Student: What is the starting design, and how does it sit? The target is a DUF5615 family PIN-like protein from an Anaerolineae bacterium, possibly one domain of it: MALKFYLDTHIAKAVAYQLRQHNIEVIRCEEVNMAAASDEAHLTYATDNGCIMVTQDDDFLILAARWQAQGKQHQGLFFVPPHLQGSAQISHIVEQIQFFVEAEQQTLDVDTDIVNQVLYL

The binder is this 63-residue minibinder: FYARLFKKFVIVFKRRPTEKSFRVVKNQFHIMADILKDADKEELKELEKLYDEFLEFAKRVLQ

Tutor: The structures and binding effects we discuss, however plausible, are all computed rather than measured. Residues we number above 63 belong to the target, and the rest to the binder.

The binder presents its first and second helices to a target helix and the neighboring strand. From the first, Leu5 rests against Phe100 and Leu119, Phe9 against Phe99, Phe100 and Ala103, and Val12 against Phe99, Glu102 and Ala103. From the second, Ser21, Val24 and Val25 gather around Phe99, Gln28 hydrogen-bonds to Gln96 and the Tyr120 backbone, and Ile31 and Ile35 lie against Tyr120. Salt bridges link Lys8 to Glu104, Arg16 to Glu102 and Arg23 to Glu95.

Student: Taking that design as the running best, is the I35Q variant predicted to bind better, worse or the same?

Tutor: About the same, so Ile35 stays. Glutamine leans on the target's Tyr120 as isoleucine does, suggesting that this spot on the second helix tolerates a polar side chain.

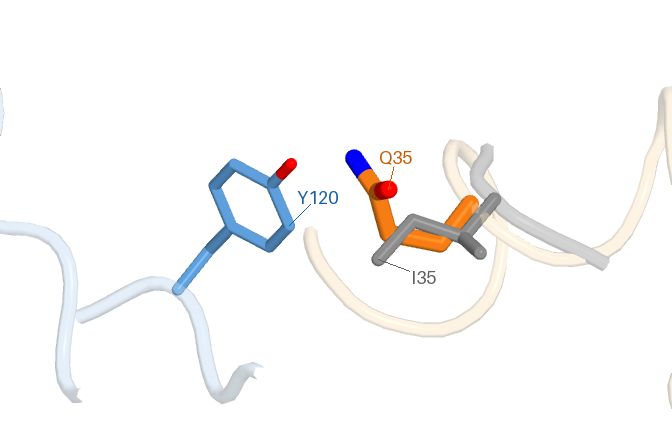
I35Q beside target Tyr120, with the old side chain in gray, the new one in orange and target residues in blue. Dashes in these pictures mark polar contacts in a single prediction; some don't hold up in repeat predictions, and the text doesn't count them.

Student: Is predicted binding worse or better with V24K?

Tutor: Worse. Val24 touches both Glu95 and Phe99 on the target, whereas lysine keeps only Phe99 and forms no salt bridge with Glu95. The Arg16 bridge to Glu102 also disappears, as do the contacts of Phe9 with Phe100 and Lys20 with Glu95. A long, charged side chain seems to unsettle its neighbors here.

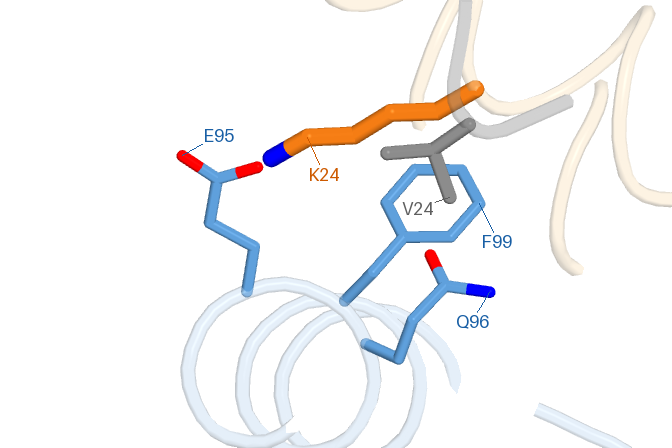
V24K with target Glu95, Gln96 and Phe99.

Student: I need a binder at least as good as the running best. Is V24A expected to clear that bar?

Tutor: No, it falls short. Alanine also keeps Phe99 and loses Glu95. Since both a longer and a shorter replacement do worse, valine's compact, branched shape probably fits this space well.

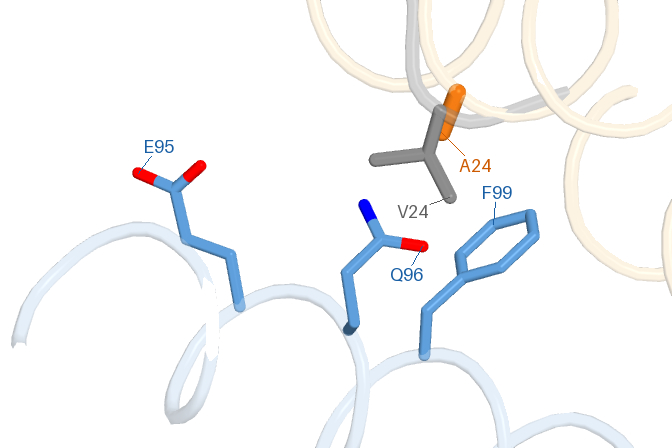
V24A with target Glu95, Gln96 and Phe99.

Student: Does I31E come out better, worse or the same in the predictions?

Tutor: About the same, so it is not kept. Glutamate takes over isoleucine's contact with Tyr120. Nearby, Asn27 gains a hydrogen bond to Gln96 and Gln28 reaches Leu119, while Val24 loses touch with Glu95. Position 31 apparently need not be hydrophobic.

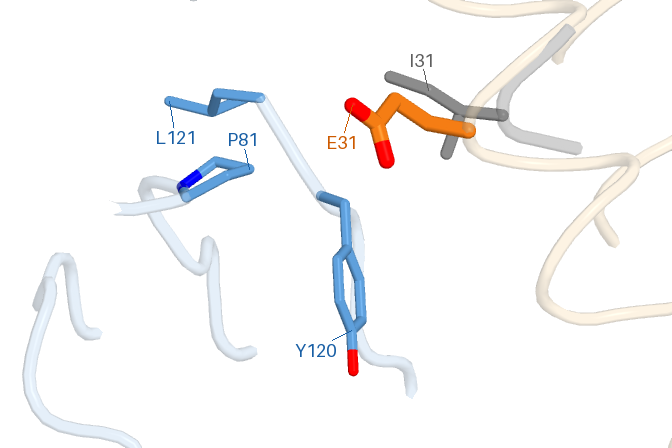
I31E with target Pro81, Tyr120 and Leu121.

Student: Is modelled binding worse or better with R15Y and Q28V together?

Tutor: Far worse, and the variant cannot be placed reliably on the target. In the running best, Arg15 hydrogen-bonds to Gln106, and Gln28 to Gln96 and the Tyr120 backbone. Valine's side chain cannot make such bonds, and tyrosine has a very different shape from arginine, but either mutation could be responsible.

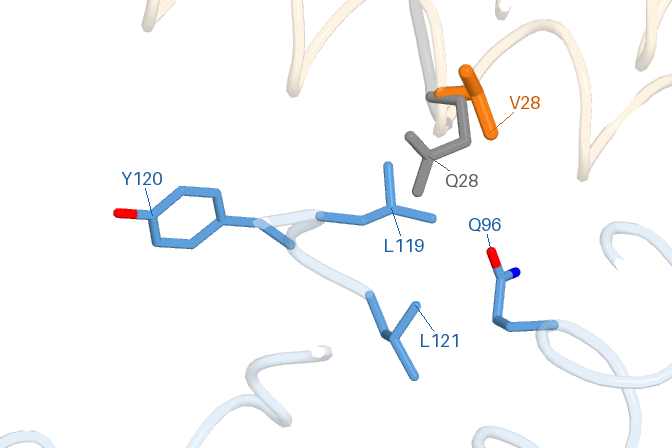
Q28V laid onto the earlier design's pose, with target Gln96, Leu119, Tyr120 and Leu121.

Student: Is the variant with F9Y and I31N predicted to at least match the running best?

Tutor: Yes, it surpasses it and becomes the running best. Tyr9 keeps phenylalanine's contacts with Phe99, Phe100 and Ala103. Asn31 still lies against Tyr120, and its amide adds a hydrogen bond to that residue's backbone. Asn27 now bonds to Gln96 and the Leu121 backbone, and Lys20 replaces Arg23 in the bridge to Glu95. The added backbone bonds may explain the gain, though neither mutation is tested alone.

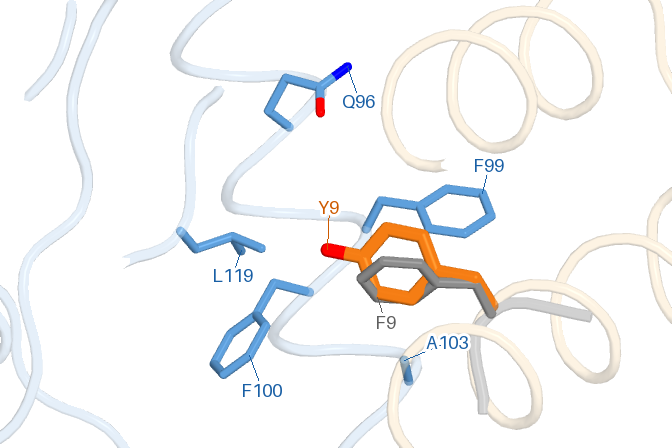
F9Y with target Gln96, Phe99, Phe100, Ala103 and Leu119.

Student: Is N27H predicted to be better, worse or the same?

Tutor: Better, and it is carried forward. Histidine gives up asparagine's hydrogen bond to Gln96, keeps the one to the Leu121 backbone, and settles against His92 and Leu121. Its ring can both hydrogen-bond and cover surface, which plausibly suits a site between a helix and the end of the target chain.

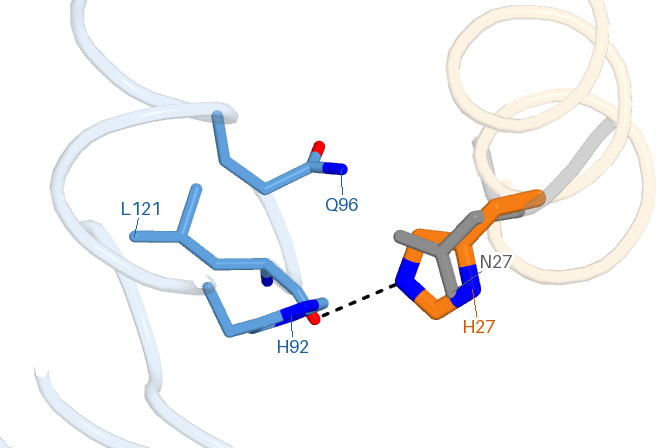
N27H with target His92, Gln96 and Leu121.

Student: Do L5Y and K20L together make predicted binding worse or better?

Tutor: Far worse, with no dependable binding arrangement. In the running best, Leu5 nestles against Phe100 and Leu119, where tyrosine may be too bulky. Lys20 sits beside the acidic Glu95, and leucine removes its complementary charge. The two effects cannot be separated.

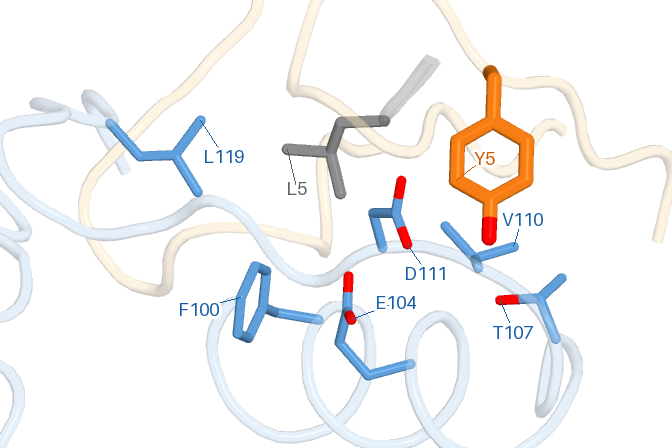
L5Y laid onto the earlier design's pose, with target Phe100, Glu104, Thr107, Val110, Asp111 and Leu119.

Student: Is the variant with R4E and Y9K expected to be at least as good as the running best?

Tutor: No, it falls far short. Position 4 has no lasting target contact before or after. Lys9 still reaches Phe99 and Phe100 but loses Ala103, while Leu5 leaves Phe100 and Tyr2 loses its bond to the Val118 backbone. Putting a charge in place of an aromatic ring on this hydrophobic patch is a likely cost. Glu4 could contribute too, since the nearby target surface is acidic.

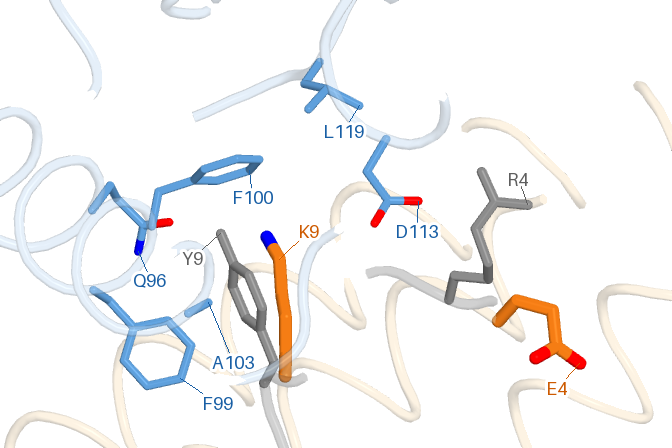
Y9K and R4E with target Gln96, Phe99, Phe100, Ala103, Asp113 and Leu119.

Student: With L5I and H27V, is the prediction better, worse or the same?

Tutor: Far worse, and no convincing pose emerges. Valine lacks the ring and hydrogen-bonding atoms that His27 offers His92 and Leu121. Isoleucine branches closer to the backbone than leucine, which could alter the fit against Phe100 and Leu119. Either or both may matter.

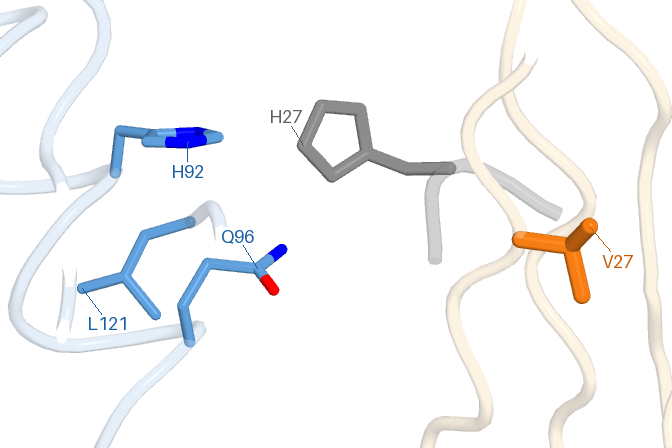
H27V laid onto the earlier design's pose, with target His92, Gln96 and Leu121.

Student: Is computed binding worse or better with Y2I and K20H?

Tutor: Worse. Tyr2 hydrogen-bonds to the Val118 backbone, whereas Ile2 has no persistent contact with the target. His20 touches Glu95 as lysine does, but is usually uncharged. The lost bond or weaker attraction to Glu95 could account for the drop.

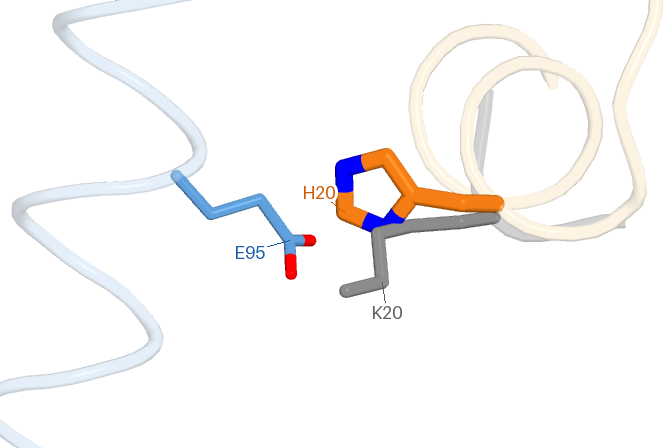
K20H beside target Glu95.

Student: Is I35Q, now made on the running best with His27 and Asn31, predicted to hold its own?

Tutor: Yes, it roughly matches it, and Ile35 again stays. Both side chains rest on Tyr120, so the tolerance seen earlier survives the changes nearby.

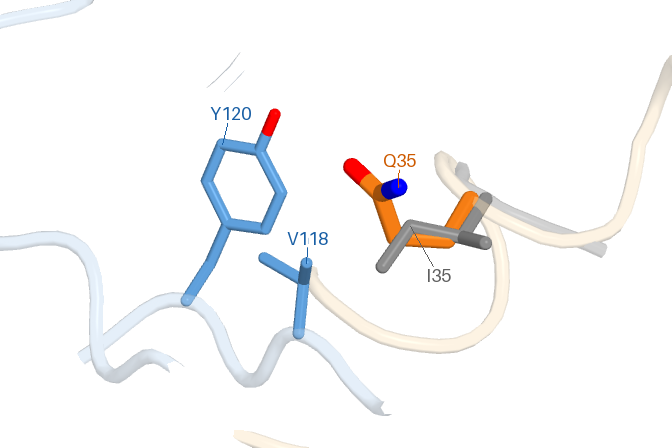
I35Q with target Val118 and Tyr120.

Student: Is E48K expected to be better, worse or the same?

Tutor: About the same, and it is not adopted. Position 48 is on the binder's third helix, where neither side chain engages the target. Arg4 picks up a hydrogen bond to the Asp111 backbone, with no evident benefit.

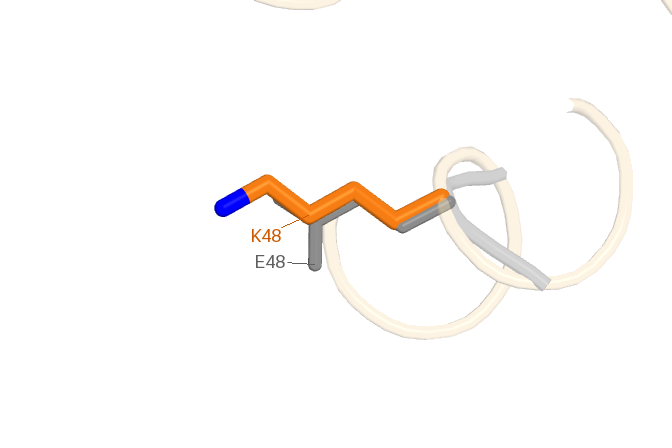
E48K, with no target residue close enough to draw.

Student: Is predicted binding worse or better with V24M and N31F?

Tutor: Worse. Met24 retains Glu95 and Phe99 and adds Gln96. Phe31 touches Pro81 as well as Tyr120, but cannot make asparagine's hydrogen bond to the backbone. Ser21 also loses Phe99, and His27 loses His92. The larger side chains may crowd the second helix, or the missing bond may outweigh the added packing.

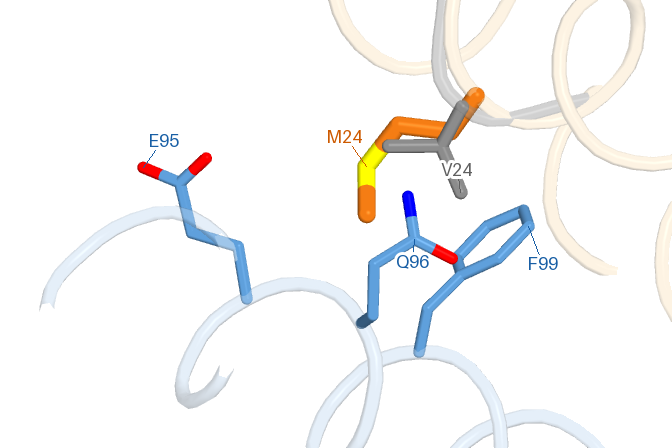
V24M with target Glu95, Gln96 and Phe99.

Student: Do the predictions put the variant with V12A and Q28F at least level with the running best?

Tutor: No, it falls short. Ala12 keeps Phe99 and Ala103 but no longer reaches Glu102. Phe28 trades glutamine's hydrogen bonds to Gln96 and the Tyr120 backbone for contact with Leu119. Met32 gains contacts with Leu119 and Tyr120, while Asn31 stops resting on Tyr120. Both variants lacking Gln28 fare worse, which hints that its amide matters, although each carries another mutation.

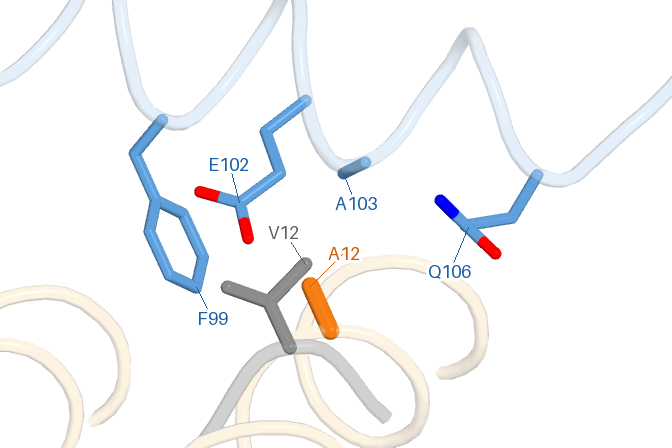
V12A with target Phe99, Glu102, Ala103 and Gln106.

Student: Is F57Y modelled as better, worse or the same?

Tutor: About the same, so Phe57 stays. Neither ring at this third-helix position makes lasting contact with the target, so the added hydroxyl seems to have little to offer.

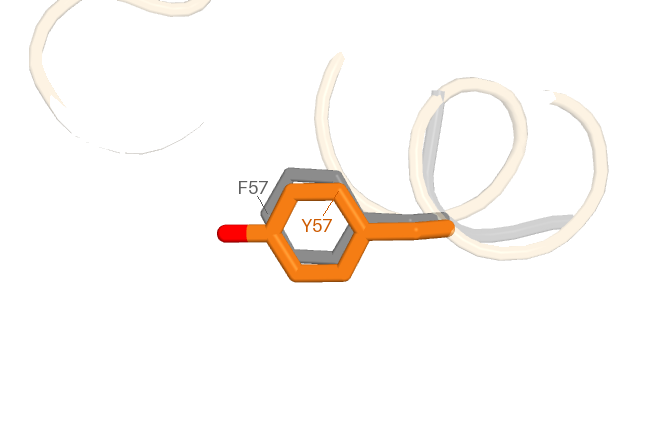
F57Y, with no target residue close enough to draw.

Student: Is predicted binding worse or better with Y9F and S21F?

Tutor: Better, and both are kept. Position 9 returns to phenylalanine, holding Phe99 and Phe100 but losing Ala103. Where the small Ser21 touches only Phe99, Phe21 extends to Glu102 too. Fuller cover of Phe99 by an aromatic ring is a plausible benefit, though neither mutation is isolated.

The first helix also adjusts: Phe1 reaches Leu119, Leu5 moves from Phe100 to Asp113, Lys8 forms a salt bridge with Asp113, and Tyr2 loses its bond to Val118. Similar shifts accompany R4E with Y9K, so they do not explain the outcome by themselves.

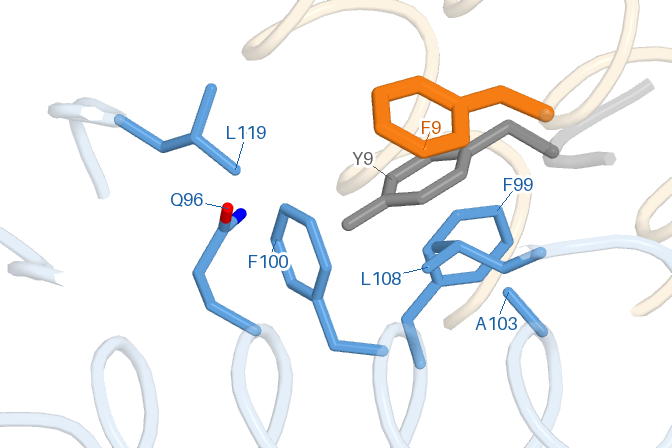
Y9F with target Gln96, Phe99, Phe100, Ala103, Leu108 and Leu119.

Student: Which design is best overall?

Tutor: That last variant, which differs from the start by S21F, N27H and I31N. It is predicted to bind far better than the starting design, with a confidently modelled interface. Its sequence is: FYARLFKKFVIVFKRRPTEKFFRVVKHQFHNMADILKDADKEELKELEKLYDEFLEFAKRVLQ

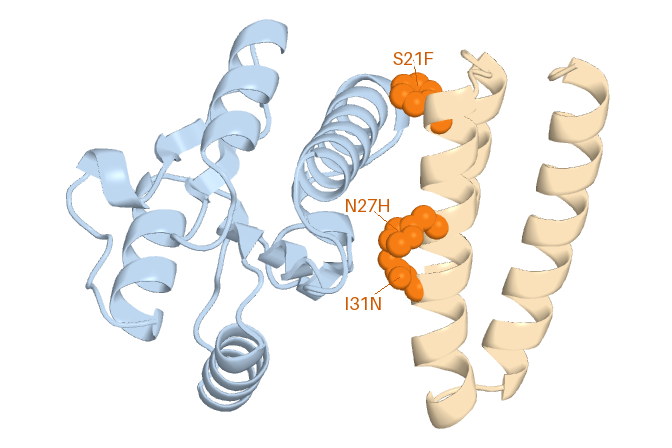
The final complex, with the target in pale blue, the binder in pale orange and the side chains that differ from the start as orange spheres.

Student: So what does this target want from a binder?

Tutor: The predictions favor hydrophobic cover over the target's Phe99 and Phe100, with aromatic rings at binder positions 9 and 21 and compact valines at 12, 24 and 25. Leucine at 5 lies against Leu119.

Toward the end of the target chain, they favor side chains that can hydrogen-bond: histidine at 27 for the Leu121 backbone, glutamine at 28 for Gln96 and the Tyr120 backbone, and asparagine at 31 for that same backbone. Around the rim, Lys8, Arg16, Lys20 and Arg23 complement the acidic Asp113, Glu102 and Glu95. Positions 35, 48 and 57 tolerate the substitutions tried.

The clearest things to avoid are lysine and alanine at 24. With less certainty, because those mutations come in pairs, the predictions also disfavor a charge at 9, replacing Leu5 or Lys20, and purely hydrophobic side chains in place of His27, Gln28 or Asn31.